The target is a bacterial DUF1572 domain-containing protein.

Target sequence: MIIESFTKIFERDILKIAVELNQYNDEKLIWTKQGLVTNSAGNLALHLIGNLNHFIGFALGNTGYVRTRELEFSTTFRSRDEVIKDLHETISMVKISLGKLNDDNLNSIFPLEYNGEKVTVAHMLMHLLTHLNYHVGQINYHRRMIGAAS

Starting minibinder sequence: SMMAQLNKKEQRAARRLFRRMNAASRRVFRRLVRASGSARKVLRLIRYMARHVLRSKEGARVGVRLFGYEVVAEKKNGRVHLTAKKIKKN

In silico complex, binder last:
Amino acid sequence: MIIESFTKIFERDILKIAVELNQYNDEKLIWTKQGLVTNSAGNLALHLIGNLNHFIGFALGNTGYVRTRELEFSTTFRSRDEVIKDLHETISMVKISLGKLNDDNLNSIFPLEYNGEKVTVAHMLMHLLTHLNYHVGQINYHRRMIGAAS
Amino acid sequence: SMMAQLNKKEQRAARRLFRRMNAASRRVFRRLVRASGSARKVLRLIRYMARHVLRSKEGARVGVRLFGYEVVAEKKNGRVHLTAKKIKKN
Repeated sequence: MIIESFTKIFERDILKIAVELNQYNDEKLIWTKQGLVTNSAGNLALHLIGNLNHFIGFALGNTGYVRTRELEFSTTFRSRDEVIKDLHETISMVKISLGKLNDDNLNSIFPLEYNGEKVTVAHMLMHLLTHLNYHVGQINYHRRMIGAAS
Repeated sequence: SMMAQLNKKEQRAARRLFRRMNAASRRVFRRLVRASGSARKVLRLIRYMARHVLRSKEGARVGVRLFGYEVVAEKKNGRVHLTAKKIKKN
């Protein structure tokens, strides 16, 4: 089923974030902002957690999640272990929420507007995957440029 | 005072939060209300921080930049301890 493929790719890329965060020599570096890089890997991880819990959990899984997007970018530190725990909980949420769906649901209208538009569930899931993967790439480069500093 | 800015549901939430805090932490809360002008906004943001530390292990900390302060919430003896430090402007 196509929905199972979405679920597997979400899990793969969310797990990549956890792997990246574990490779920082000092967990404080996860929250470092340097030069014109205004978003740390920590902030991007919180952003992805909030984004996926909102659009998949709240919207599709009826989890009751309440997103506070401002705090995703204003957080200055949290422990690495707690952020990784949140990432694993996000994987579990995705599996449960998408597990309620089948491929017929993919053509239904997504229950929230995104950027002022109504889109299909399939369109939204594709957008969420590209958004996730984009930020995984940013986190990878943040780790490579900053994560070994001491 | 700041309770007057809150509806009944929000007042109950604020009282629940304050029971998990010492006097110094409540003073930080009031300082943040003064800095922001909004008890509702401060309550929402501090409850978010408190939930994160309380569900975590003893000693867990979260730092957030709010209203010109760096605010730190920490779990101590099952309670929420707040501190705030002014952020220097460039």

Every structure and binding outcome here comes from a computed prediction, not a measurement.

## Arginine 61 to isoleucine

Mutating arginine 61 to isoleucine in the binder leaves predicted binding as it is. On the binder's first strand, either side chain lies against the target's Phe77, so the contact seems to have no need of a charge. The starting design remains the incumbent.

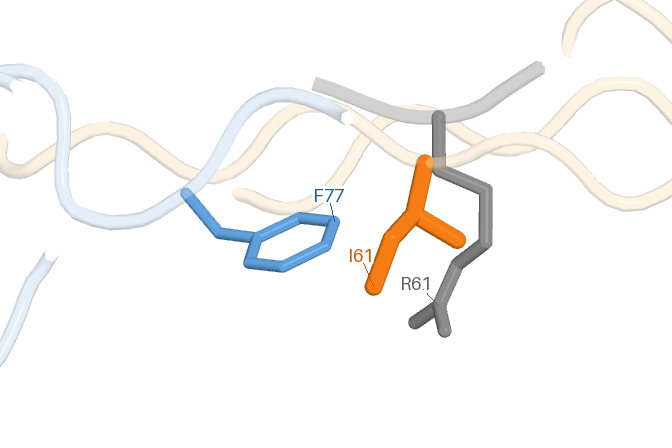
Arginine 61 to isoleucine beside target Phe77, with the old side chain gray, the new one orange and the target blue. Dashes in these pictures mark polar contacts in a single prediction; a bond that most other predictions lack is treated as absent in the text.

## Serine 56 to asparagine

If serine 56 is changed to asparagine, the binder is predicted to bind more strongly. This loop residue stays against the target's Glu82 but gives up its hydrogen bond to it, while binder His52 acquires one. Binder Arg44 also gains a salt bridge to target Glu70, and binder Arg65 stops resting on target Thr76. The benefit may therefore come through other residues. This candidate becomes the incumbent.

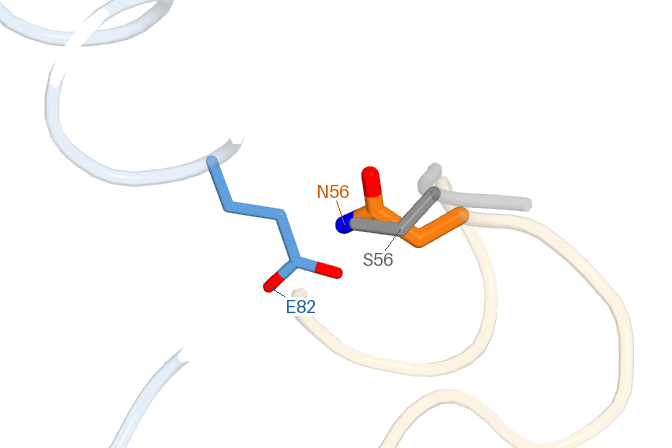
Serine 56 to asparagine, with target Glu82.

## Valine 64 to alanine

When valine 64 becomes alanine, predicted binding goes up. Valine, on the first strand, sits against the target's Leu71 and Ser74, whereas alanine only grazes that stretch. Meanwhile binder Met49 reaches target Leu71 and binder Arg65 returns to target Thr76, suggesting that a smaller side chain lets the surrounding surfaces settle together. The mutation is carried forward with Asn56.

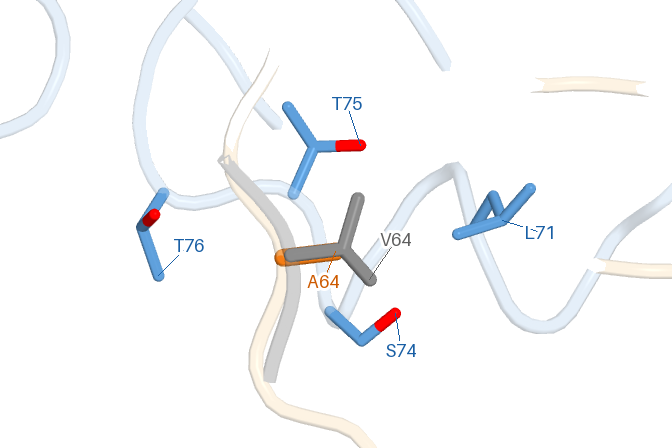
Valine 64 to alanine, with target Leu71, Ser74, Thr75 and Thr76.

## Tyrosine 48 to tryptophan

Changing tyrosine 48 to tryptophan leaves modelled binding about the same. Both rings reach from the binder's third helix to the target's Thr68 and Leu71, so the larger one finds no new partner. Binder His52 loses its hydrogen bond to target Glu82 at no evident cost. The incumbent stands.

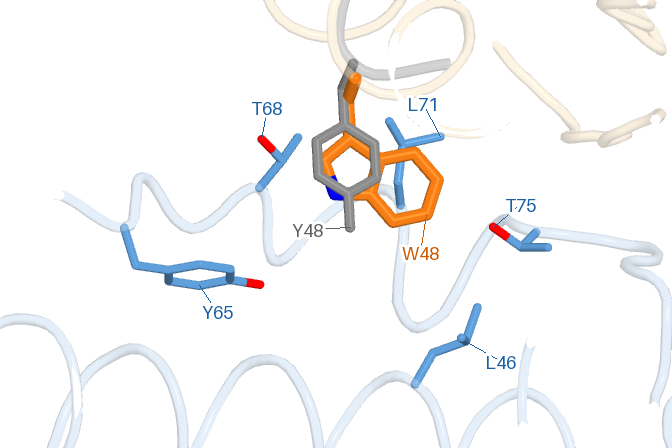
Tyrosine 48 to tryptophan, with target residues including Thr68 and Leu71.

## Arginine 55 to asparagine

With arginine 55 mutated to asparagine, the binder is expected to bind about as strongly. The arginine, on the third helix, forms salt bridges with the target's Asp86 and Glu89 but also sits near its positive Arg78 and Lys85. Asparagine makes no lasting contact, so attraction and repulsion disappear together and may roughly cancel. Arg55 stays.

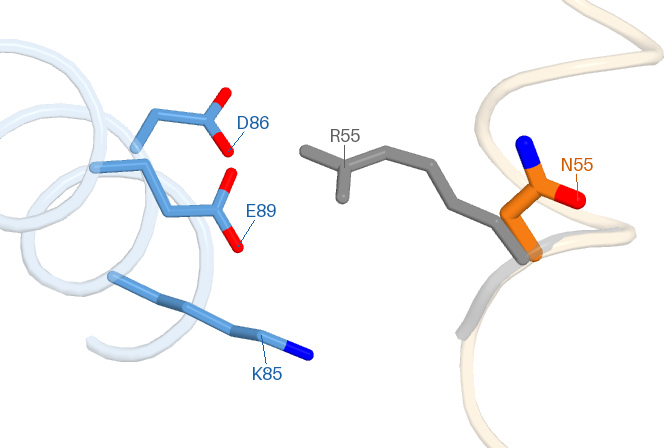
Arginine 55 to asparagine, with target Lys85, Asp86 and Glu89.

## Valine 62 to tryptophan

If valine 62 is mutated to tryptophan, computed binding stays flat. This first-strand position keeps its contact with target Arg78, and the indole adds contact with target Leu71 and a hydrogen bond to target Thr75. Binder Leu66 also reaches Leu71, while binder Arg55 loses its salt bridges and its proximity to target Lys85. The rearrangement brings no net gain, and the incumbent is unchanged.

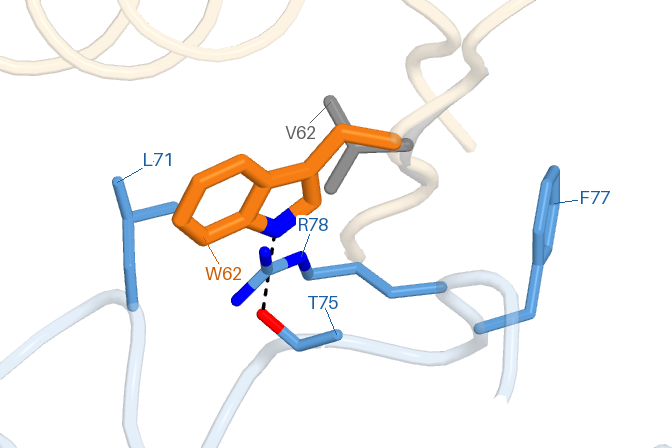
Valine 62 to tryptophan, with target Leu71, Thr75, Phe77 and Arg78.

## Arginine 44 to glutamine

Mutating arginine 44 to glutamine makes little difference to predicted binding. The salt bridge from this third-helix position to target Glu70 goes, and glutamine merely brushes target Thr68. Binder Lys41 pairs with that glutamate instead. The mutation is not kept.

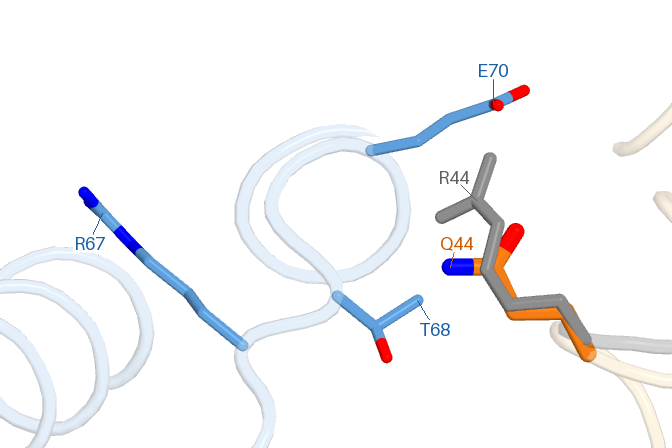
Arginine 44 to glutamine, with target Arg67, Thr68 and Glu70.

## Arginine 44 to asparagine

If arginine 44 is changed to asparagine, the binder is predicted to hold the target about as well. Again the bridge to target Glu70 gives way to a glancing contact with target Thr68, but this time no lysine steps in. That suggests the bridge is dispensable, as solvent-exposed ion pairs often are. The incumbent stays.

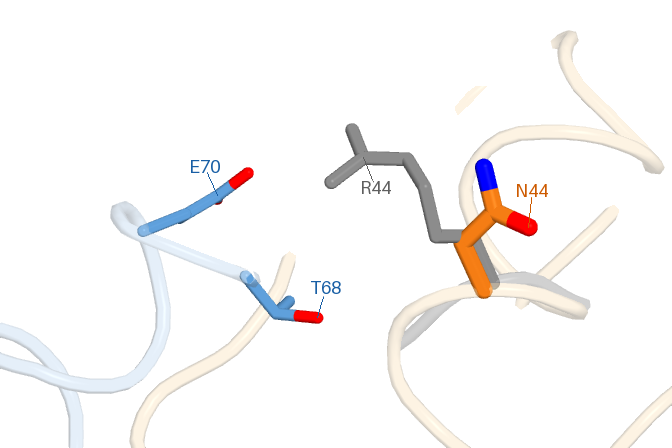
Arginine 44 to asparagine, with target Thr68 and Glu70.

## Glycine 63 to serine

When glycine 63 becomes serine, predicted binding falls sharply. In the incumbent, this first-strand glycine makes main-chain hydrogen bonds with the backbone of the target's Thr76 and Phe77. The candidate cannot be placed reliably on the target, so its contacts are unknown. Such a close backbone approach probably leaves no room for a side chain, or needs a conformation that favors glycine. Gly63 is retained.

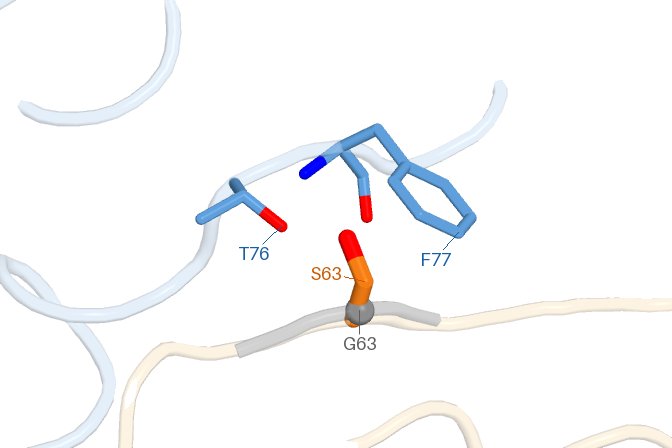
Glycine 63 to serine, laid onto the incumbent's pose, with target Thr76 and Phe77.

## Valine 62 to isoleucine

Changing valine 62 to isoleucine leaves computed binding essentially where it was. Both are beta-branched residues well suited to a strand, and both lean on target Arg78. Isoleucine also reaches target Thr75, but as with tryptophan, the extra contact brings no clear benefit. Valine stays.

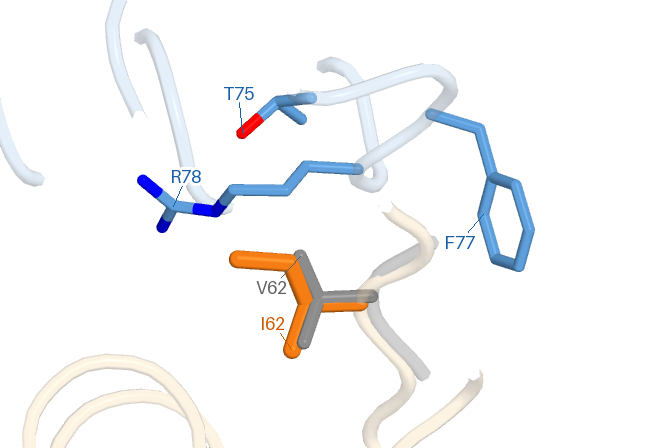
Valine 62 to isoleucine, with target Thr75, Phe77 and Arg78.

## Leucine 45 to glutamate

With leucine 45 mutated to glutamate, the binder is expected to bind less strongly. Leucine, on the third helix, makes a hydrophobic contact with target Leu71. Glutamate still touches that residue but brings a negative charge close to target Glu70. Repulsion and the cost of putting a carboxylate against a nonpolar side chain are the likely penalties, and a new contact between binder Leu66 and target Leu71 does not make up for them. The candidate is set aside.

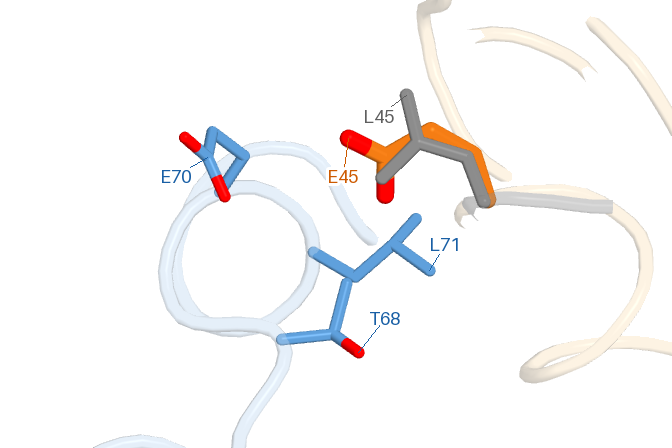
Leucine 45 to glutamate, with target Thr68, Glu70 and Leu71.

## Valine 72 to glutamate

If valine 72 is mutated to glutamate, modelled binding holds level. From the second strand, glutamate lies against target Phe77 as valine does. The binder's own Glu70 loses its hydrogen bond and contact with target Thr76, while binder Ala64 gains a backbone hydrogen bond to that threonine, perhaps in compensation. The incumbent is kept.

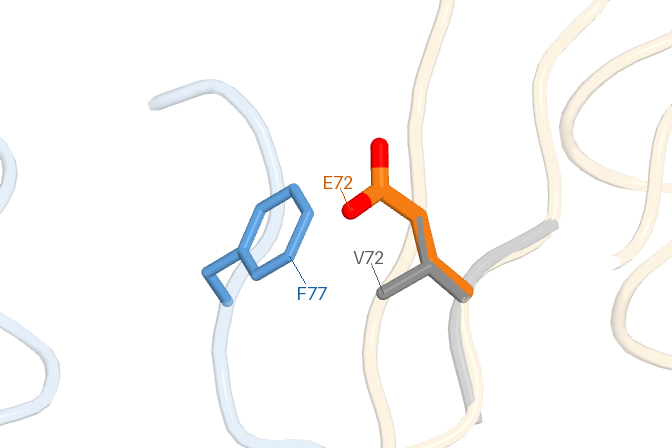
Valine 72 to glutamate, with target Phe77.

## Tyrosine 48 to alanine

Mutating tyrosine 48 to alanine strengthens predicted binding. Alanine keeps the contact with target Thr68 and gives up the one with target Leu71, so the contacts alone do not explain the gain. Since tyrosine and tryptophan fare alike, one possibility is that either bulky ring hinders the seating of the third helix. This candidate, which also carries Asn56 and Ala64, becomes the incumbent.

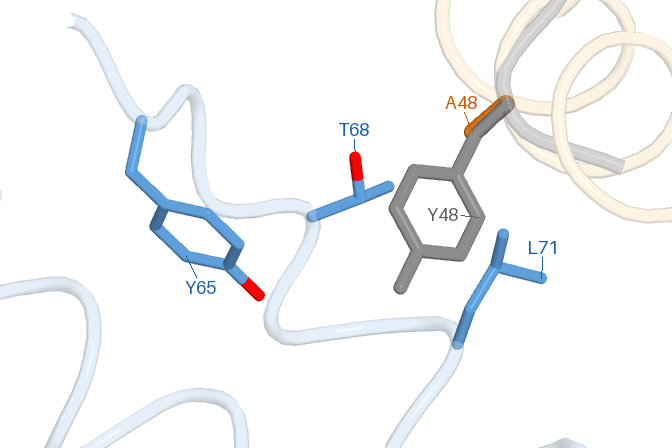
Tyrosine 48 to alanine, with target Tyr65, Thr68 and Leu71.

## Valine 72 to lysine

If valine 72 is changed to lysine, the binder is predicted to bind about as tightly. Valine's contact with target Phe77 is lost, and lysine finds no stable partner. With either charge tolerated here, this second-strand side chain appears to contribute little. The incumbent keeps Val72.

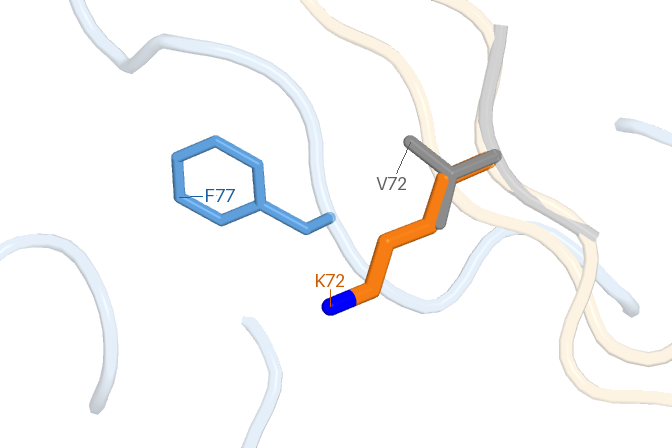
Valine 72 to lysine, with target Phe77.

## Arginine 65 to glutamine

When arginine 65 becomes glutamine, computed binding stays flat. Either residue pairs its backbone with that of target Ser74 and rests against target Thr76. Neither interaction calls for a positive charge, which probably explains the tolerance at this first-strand position. The mutation is not carried forward.

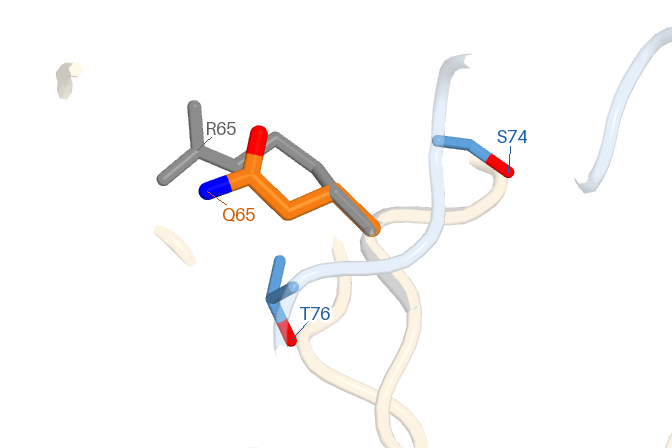
Arginine 65 to glutamine, with target Ser74 and Thr76.

## Leucine 45 to phenylalanine

Changing leucine 45 to phenylalanine leaves predicted binding much as it is. In the current incumbent, leucine touches the target's Glu70 and Leu71, and the ring keeps both while extending to target Thr68. Taken with the glutamate result, this suggests that nonpolar character matters more here than exact size. Leu45 stays.

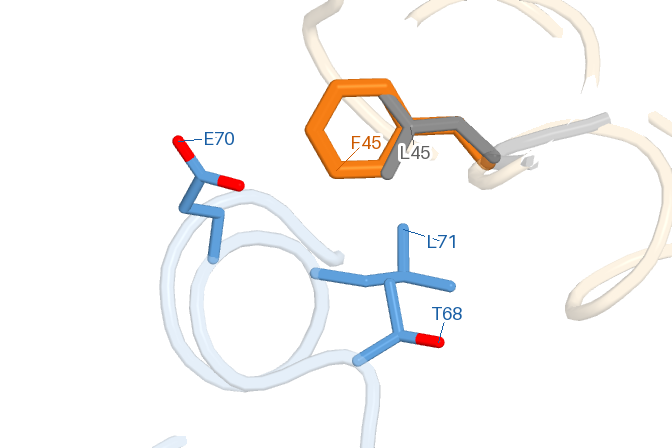
Leucine 45 to phenylalanine, with target Thr68, Glu70 and Leu71.

## Arginine 51 to phenylalanine

With arginine 51 mutated to phenylalanine, the binder is expected to bind about equally well. Although the position is on the third helix, neither side chain engages the target consistently, which may be why so large a change in chemistry has so little effect. The incumbent stands.

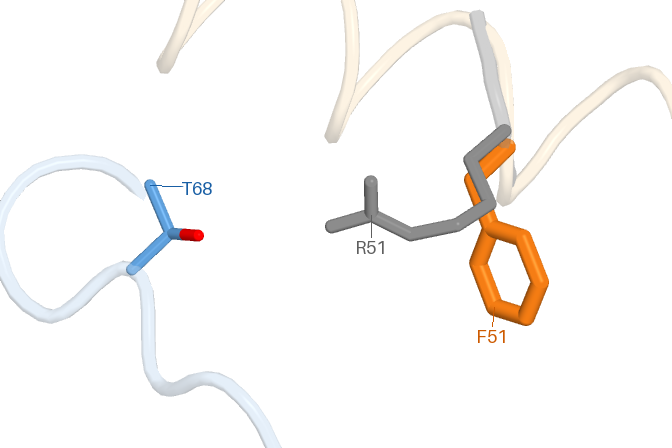
Arginine 51 to phenylalanine, with target Thr68.

## Histidine 52 to glutamine

If histidine 52 is mutated to glutamine, modelled binding hardly moves. The histidine, on the third helix, lies against the target's Arg78 and Glu82 and hydrogen bonds to both. Glutamine keeps only the packing against Arg78, so those bonds may be worth little more than the bonds to water they replace. His52 is retained.

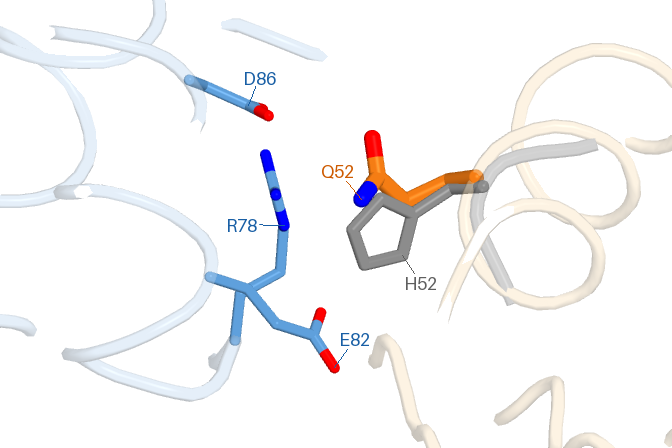
Histidine 52 to glutamine, with target Arg78, Glu82 and Asp86.

## What this target wants from a binder

The best design in the series combines serine 56 to asparagine, valine 64 to alanine and tyrosine 48 to alanine. It ranks far above the start in predicted binding, and its interface is modelled with confidence.

Final sequence: SMMAQLNKKEQRAARRLFRRMNAASRRVFRRLVRASGSARKVLRLIRAMARHVLRNKEGARVGARLFGYEVVAEKKNGRVHLTAKKIKKN

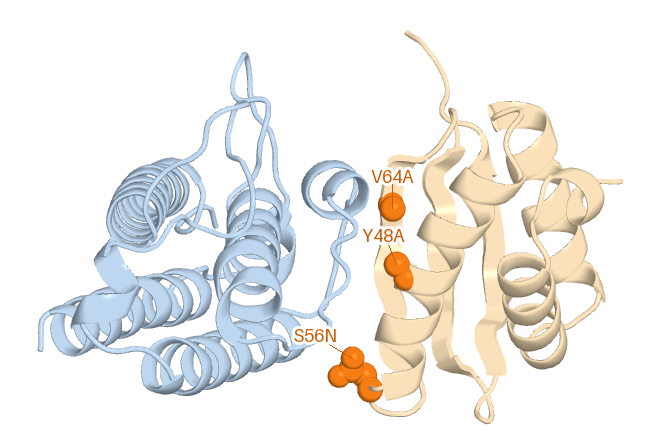
The final complex, with the target pale blue, the binder pale orange and the side chains that differ from the start as orange spheres.

The predictions favor a binder strand that runs close along the target's loop from Ser74 to Arg78, held by backbone hydrogen bonds from binder positions 63 and 65. They favor glycine at 63, where even serine is very costly, and alanine over valine at 64. On the binder's third helix they favor alanine over an aromatic ring at 48, and a nonpolar residue such as leucine or phenylalanine at 45, which joins binder Met49 and Leu66 around target Leu71. In the following loop, asparagine at 56 is preferred to serine beside target Glu82.

Binder positions 44, 51, 52, 55, 61, 62, 65 and 72 each tolerate the substitutions tried singly, and neither added contact nor lost polar interactions there shift predicted binding appreciably. What the predictions argue against is a side chain at 63, bulk at 48 or 64, and a negative charge at 45 next to the target's Glu70.